The starting design was a 67-residue helical minibinder set against a DUF4180 domain-containing protein from Bacteroidota.

Target sequence: MIKYHTTDNNIKIAEITDKNIRIATPDDALELFANLDEPSCNRIVVRESNLNNDFFDLKTKIAGEILQKFSNYKVKLAIIGDFTKYKSRSLQDFIRESNRGRTVFFADDLDSALSKLGKL

Starting binder sequence: SREEEYEREIERAEQEKRELRASIDRKEAAGNPEDEEEIEQEQIQLLIVLLLIFALDLELERERARN

In silico complex, binder last:
Amino acid sequence: MIKYHTTDNNIKIAEITDKNIRIATPDDALELFANLDEPSCNRIVVRESNLNNDFFDLKTKIAGEILQKFSNYKVKLAIIGDFTKYKSRSLQDFIRESNRGRTVFFADDLDSALSKLGKL
Amino acid sequence: SREEEYEREIERAEQEKRELRASIDRKEAAGNPEDEEEIEQEQIQLLIVLLLIFALDLELERERARN
Repeated sequence: MIKYHTTDNNIKIAEITDKNIRIATPDDALELFANLDEPSCNRIVVRESNLNNDFFDLKTKIAGEILQKFSNYKVKLAIIGDFTKYKSRSLQDFIRESNRGRTVFFADDLDSALSKLGKL
Repeated sequence: SREEEYEREIERAEQEKRELRASIDRKEAAGNPEDEEEIEQEQIQLLIVLLLIFALDLELERERARN
């Protein structure tokens, strides 16, 4: 199920509320893009639970390939989760740098995710 | 040694990280609209490099534990 939000500046954002929807591969991202209310929606909110458990495992290259799909298709992503639980400095640096960009954001709640995506 | 190989790879990745961050910062400061697509691609590459450093740090940790 997809729930749509419209910001004060008339930006439409798609929230993935179905826990069974998984973005485990780049093709999963493409299927999700096909289900968006185009052309008016190119911004997506998911939860950490919608991602594959090995999203950060570089051996699979999954994260990089998924991020490249979002970039190529001009679709922006916010991921809701508790990222303070990750103790790796390298992983915290990754999250921090992602939040400085314009393609993927890590947020701790829905309101923050919607705010970041609405201001792009 | 294997440990030394991982250390060299980490250093190369750290250097690439620094270069990408500097390039992105210069382009963002310049504010040229024609740079927007390149900034986005460099940001994605920077994120990929950061994931590489994370993975290499783990491999180095495992290698040091064997010794």

The binder's second helix made most of the contacts. Its I44, L47, I48, L50, L51, F54 and A55 covered a largely nonpolar target surface that included L58, A63, L67, L91 and F94. At one end, binder E37, E40 and Q41 made polar contacts in the region of target Q68, S71 and K74; at the other, binder D57 hydrogen-bonded to target S90. From the first helix, R21 and D25 formed salt bridges with target E97 and R100, respectively.

All structures and binding outcomes here were predicted by computer, not measured. Each mutant carried substitutions in the binder and was compared with the parent, the best design up to that point.

The L51->V mutant was predicted to impair binding. Leucine had rested against target A63 and F94; valine kept F94 but met L58 and K61 in place of A63. Binder F54 also lost target S88 and L91, suggesting that the shorter, branched side chain changed how the helix sat.

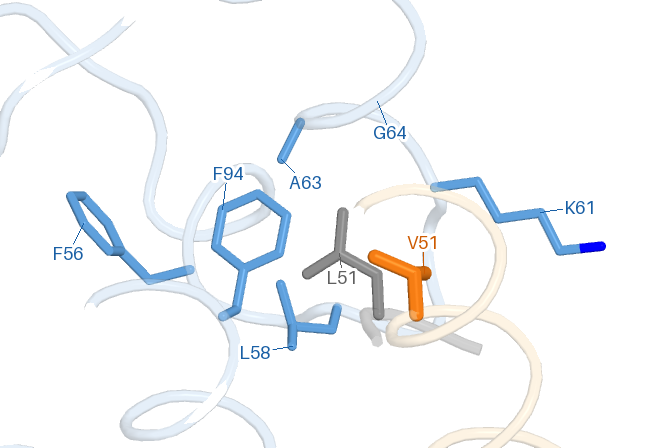
L51->V near target L58, K61, A63 and F94, with the old side chain gray, the new one orange and target residues blue. In every panel, a dashed line is a polar contact in that particular model; a bond that most other predictions lack is treated as absent in the text.

With I48->F, predicted affinity fell. Isoleucine had lain against target G64, and the ring reached Q68 as well. However, binder Q41 lost its hydrogen bond to target S71, and binder F54 left target L91. A glycine lets a helix approach closely, and the bulkier ring may have disturbed that fit.

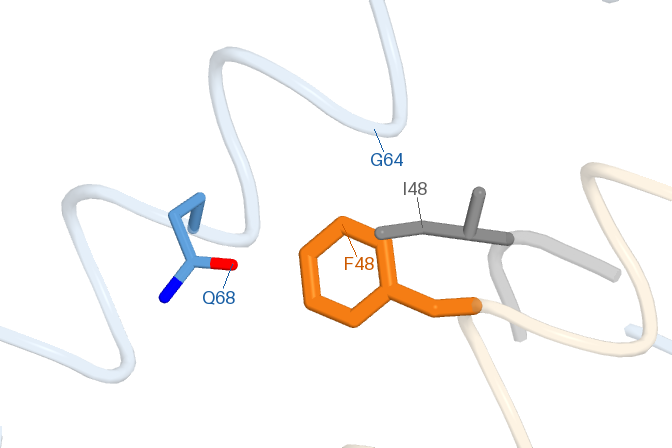
I48->F beside target G64 and Q68.

For R21->D + Q41->T, the modelled interface deteriorated, and the binder could not be placed reliably. Aspartate put a negative charge where arginine had paired with target E97, while threonine was probably too short to keep glutamine's hydrogen bonds to target Q68 and S71. Either change could have been responsible.

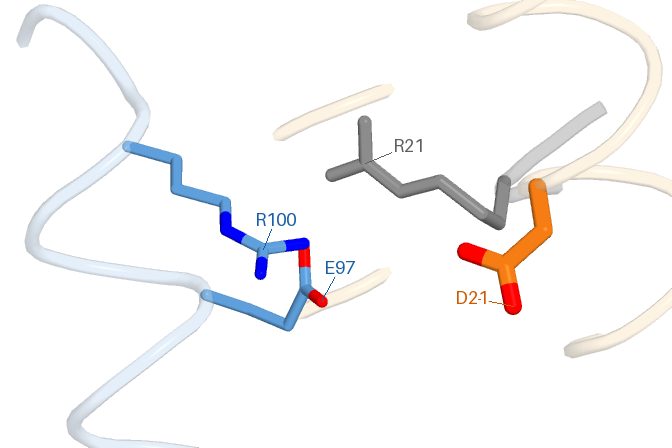
R21->D with target E97 and R100.

L46->A lowered predicted affinity and left the binding geometry uncertain. Leucine had leaned on target E97, whose side chain offers a short nonpolar stretch beneath its charge. Alanine's methyl group presumably could not cover it.

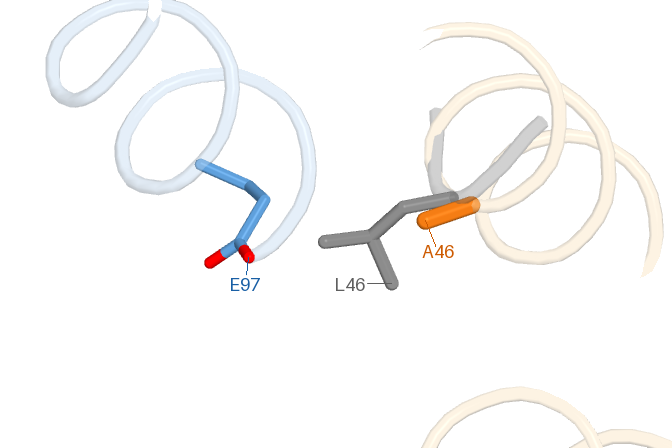
L46->A next to target E97.

The modelled interaction got weaker with L50->R + F54->Y, and no dependable arrangement emerged. L50 had covered target D93, F94 and E97, while F54 had contacted target S88, S90 and L91. Both substitutions brought polar groups into these packing sites, but their effects could not be separated.

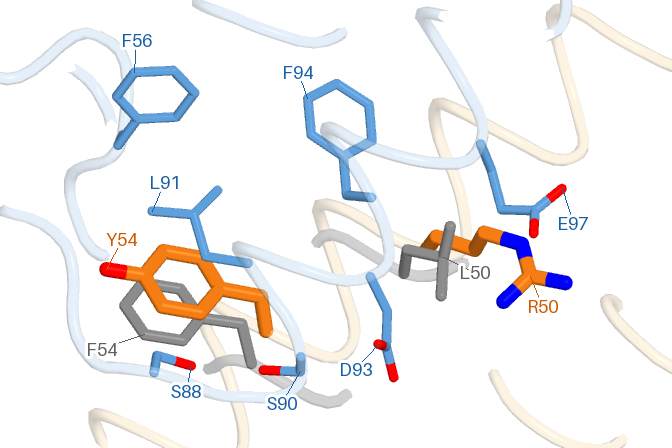
L50->R + F54->Y among target S88, S90, L91, D93, F94 and E97.

L50->R alone was predicted to impair binding severely, again without a trustworthy placement. Arginine might seem suited to the acidic target residues D93 and E97, but leucine had also lain against F94 between them. The likely cost was exchanging that nonpolar contact for a charge that is hard to bury.

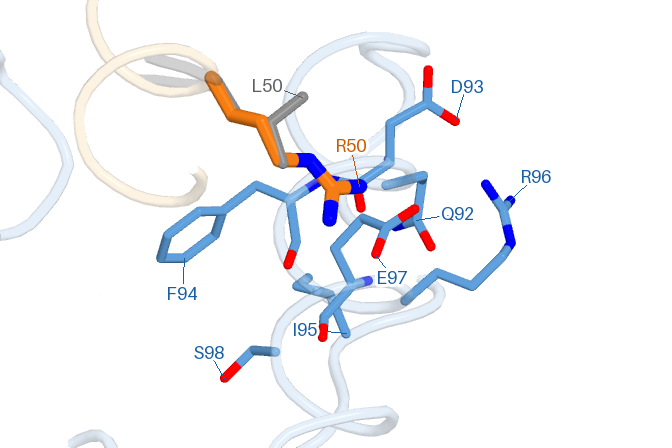
L50->R laid onto the parent's pose, near target D93, F94 and E97.

Predicted affinity was lower for R21->A. Arginine had formed a salt bridge with target E97, whereas alanine made no consistent contact. The bridge apparently outweighed any repulsion from nearby target R100.

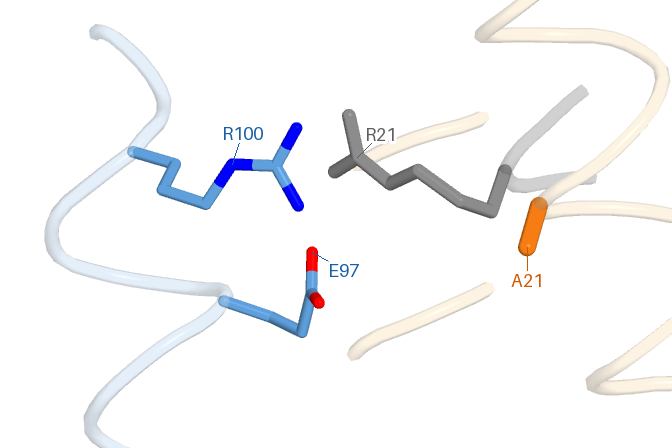
R21->A opposite target E97 and R100.

E59->L left predicted affinity essentially unchanged. The glutamate had only grazed target K59, and leucine found no lasting partner. Although binder E40 lost its bridge to target K76 and binder F54 lost target S90, this peripheral position seemed to matter little.

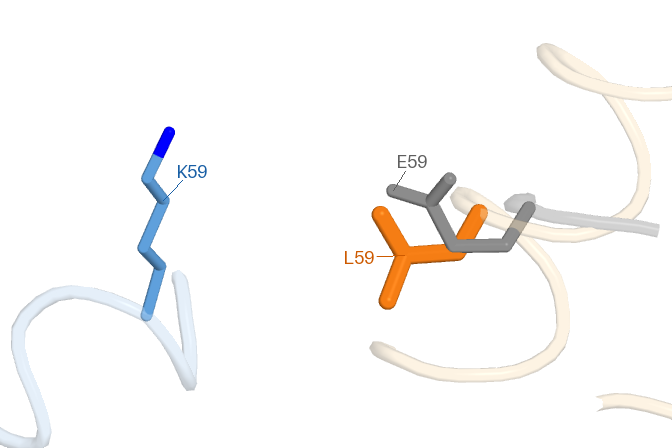
E59->L near target K59.

With F54->K + D57->G, the modelled interface deteriorated sharply, and the binder's position became uncertain. Lysine replaced the ring that had met target S88, S90 and L91. Glycine removed the side chain bonded to target S90 and may also have loosened the helix. The pair did not show which mattered more.

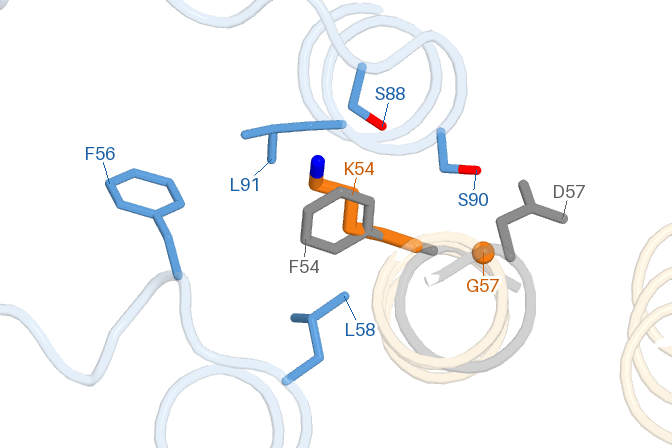
F54->K + D57->G with target L58, S88, S90 and L91.

The modelled interaction was about as strong with Q43->K as in the parent. Glutamine had only brushed target R100, G101 and R102, and lysine made no persistent contact. Little was apparently lost or gained at this position, though binder L46 slipped off target E97.

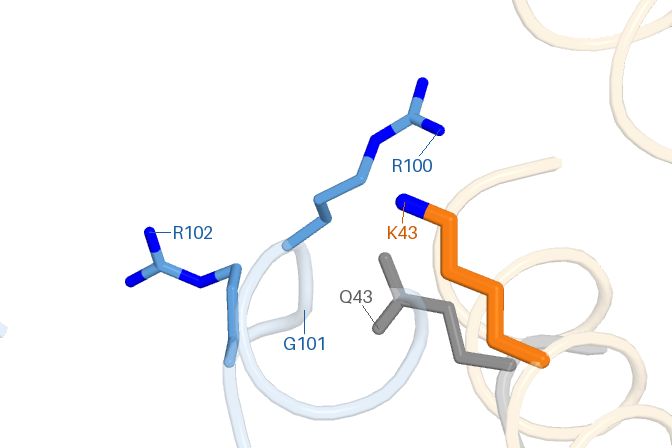
Q43->K beside target R100, G101 and R102.

R21->Y was predicted to impair binding and gave no reliable docking geometry. Tyrosine is large but uncharged, so it could not reproduce the salt bridge to target E97. Together with the alanine result, this suggested that bulk alone was no substitute for arginine's charge.

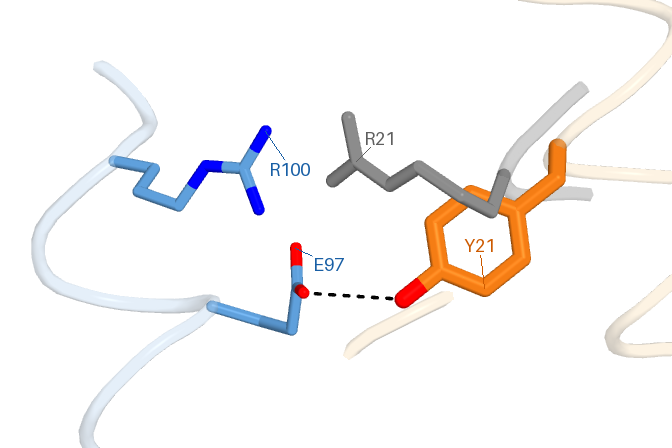
R21->Y facing target E97 and R100.

For E40->D + D57->R, predicted affinity held roughly level. At position 40, a hydrogen bond to target S71 and salt bridges to K74 and K76 gave way to a bridge with target R102. At position 57, the hydrogen bond to target S90 became a glancing contact. Binder Q43 also gained a bond to the backbone of target E97, so gains may have offset losses. The starting design remained the parent.

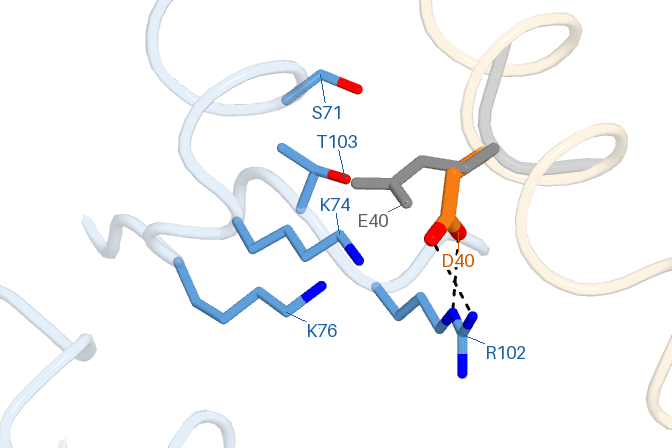
E40->D with target S71, K74, K76 and R102.

Q43->E raised predicted affinity. Where glutamine had hardly engaged the target, glutamate settled against the loop residues G101 and R102, forming a salt bridge with R102 and a hydrogen bond to its backbone. Binder E28 and E40 also gained contacts with that arginine. The acid probably helped anchor this edge of the interface, and the mutant became the parent.

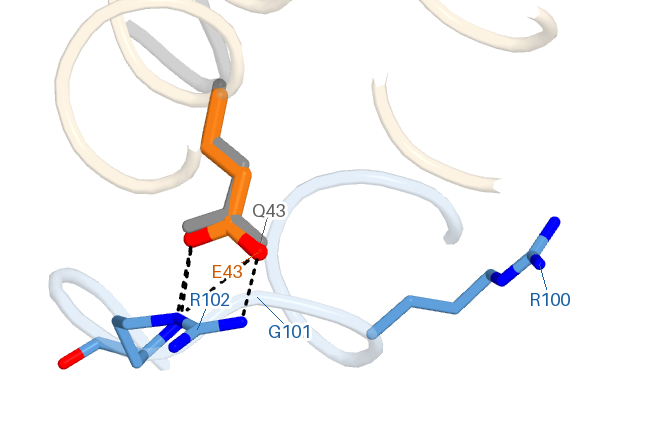
Q43->E against target R100, G101 and R102.

The modelled interaction got weaker with F54->D. In the new parent, the ring had lain against target F56, D57, S88 and L91. Aspartate hydrogen-bonded to S88 and touched L58 and S90, while binder E40 and Q41 lost their bonds to target S71 and Q68. A small charged group seemed a poor replacement for broad aromatic packing.

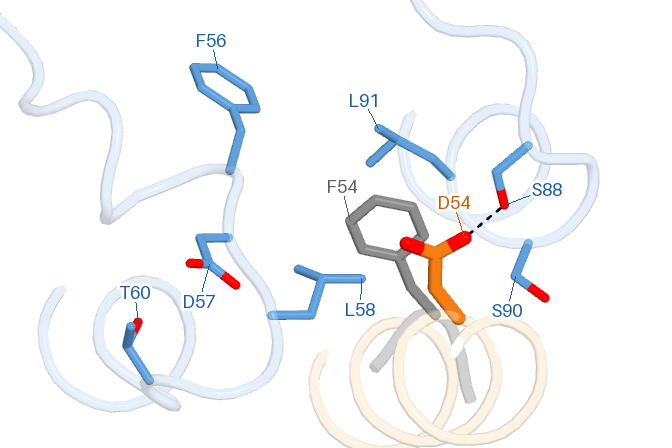
F54->D among target F56, D57, L58, S88, S90 and L91.

Predicted affinity fell steeply for R21->Q + L51->S. Glutamine only skimmed target E97, losing the salt bridge. Serine gave up leucine's packing against target T60, A63 and F94, making just faint contact with L58 and F94, and binder L47 lost target L67. Both sites were probably weakened, in unknown proportions.

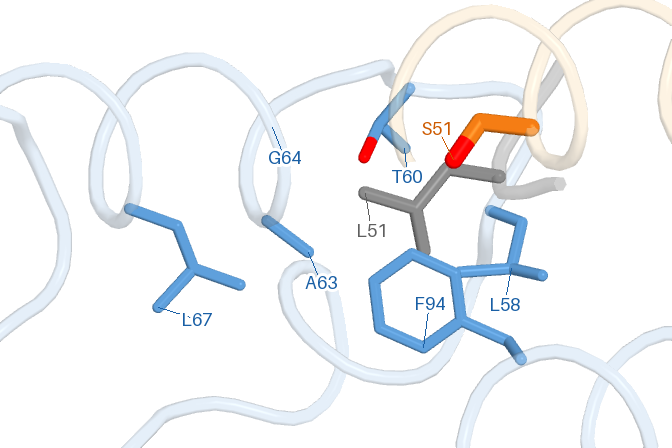
L51->S near target L58, T60, A63 and F94.

A55->P was predicted to impair binding greatly. Alanine had touched target L58, whereas proline held no regular contact, and binder E43 lost its packing against target R102. Proline lacks the backbone hydrogen that a helix needs, so distortion of the main binding helix was a plausible cause.

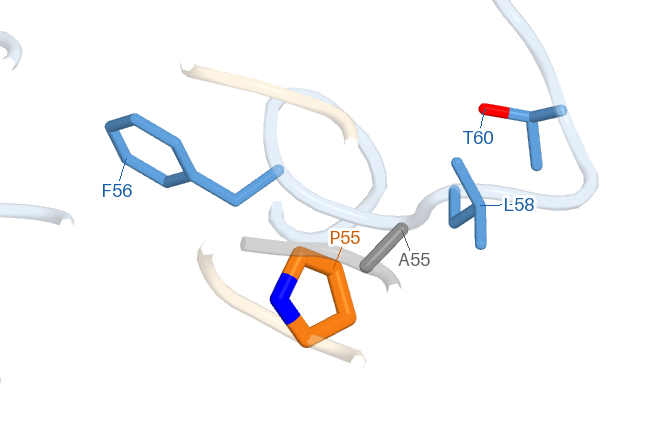
A55->P beside target F56, L58 and T60.

With E43->R, the modelled interface improved. Glutamate's bonds to target R102 disappeared; arginine instead lay along target E97, R100 and G101 and formed a salt bridge with E97. Binder L50 and I53 gained contacts with target S90, and binder L52 with target L58, although binder D25 and E28 lost their salt bridges.

Since glutamate had helped and lysine had not, positive charge alone could not explain the gain. What the favorable residues shared was close packing at target G101 and an oppositely charged partner. R43 was carried forward into the new parent.

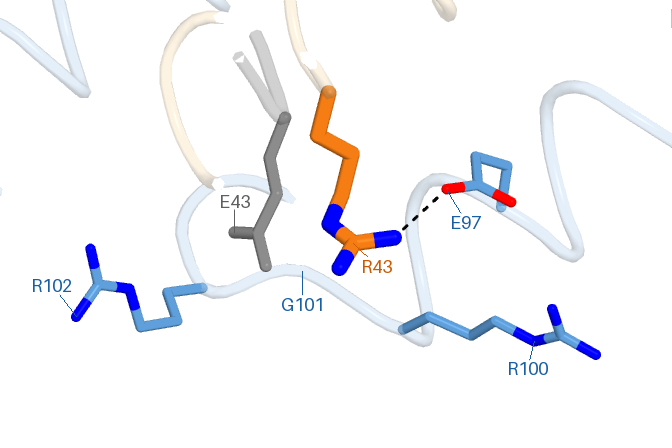
E43->R with target E97, R100, G101 and R102.

The modelled interaction got stronger with L46->I + L51->E. Isoleucine kept leucine's contact with target E97. At position 51, leucine had by now touched only target F94; glutamate retained it, added L58 and K61, and hydrogen-bonded to the backbone of target G64. Binder E40 also gained backbone bonds to target R102 and T103, while binder I44 lost target L67. This comparison could not apportion the credit, and both substitutions passed into the parent.

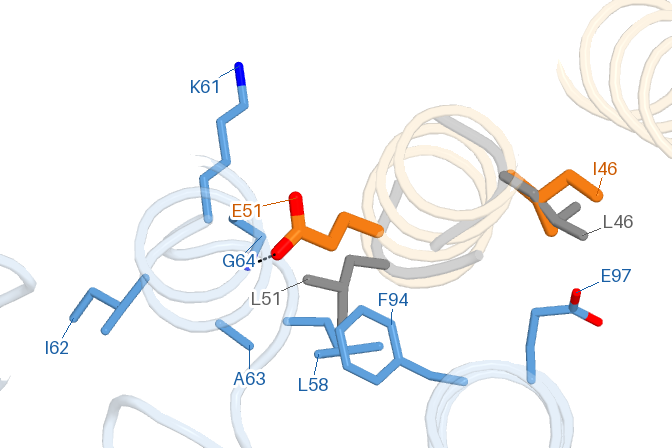
L46->I + L51->E with target L58, K61, G64, F94 and E97.

The reversion E51->L, with I46 retained, lowered predicted affinity. Leucine contacted target A63 and F94 but lacked the G64 hydrogen bond, and binder F54 lost target D57, L58 and K59. This isolated a benefit of glutamate in this background. Valine had also reached target L58 and K61 without helping, so the distinguishing feature was probably the backbone bond, made by a side chain long enough to stay against F94. E51 was kept.

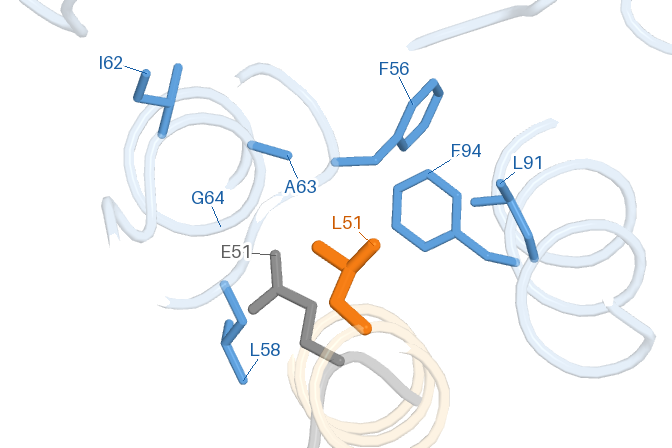
E51->L near target L58, A63, G64 and F94.

The best design overall was therefore the one carrying Q43->R + L46->I + L51->E. Its predicted affinity was much higher than that of the starting design, and its interface was modelled with confidence.

Final binder sequence: SREEEYEREIERAEQEKRELRASIDRKEAAGNPEDEEEIEQERIQILIVLELIFALDLELERERARN

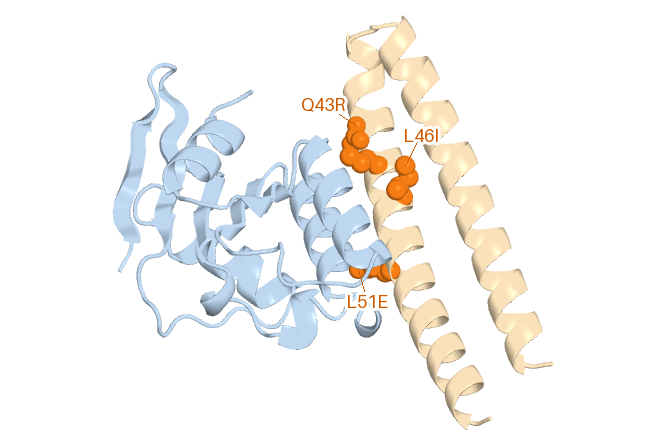
The whole final complex, with the target pale blue, the binder pale orange and side chains that differ from the start as orange spheres.

For this target, the predictions favor an unbroken helix with a nonpolar center. Binder L47 and L50 covered target F94, although L47 was never varied, and an aromatic ring at position 54 suited the site between target L58 and L91. Position 46 was best served by leucine or isoleucine against target E97, and position 48 by isoleucine rather than a ring.

Around that center, the predictions favor polar side chains with specific partners: arginines at binder positions 21 and 43 for target E97, and glutamate at 51 for the backbone of target G64. Binder Q41 bonded to target Q68 and S71, and acidic residues at 36, 37 and 40 met target K74 and the R102 loop, though their individual contributions were not established. Position 59 appeared tolerant. The predictions weigh against removing the arginine at 21, shrinking 46 or 51, placing a charge at 50 or 54, and putting proline at 55.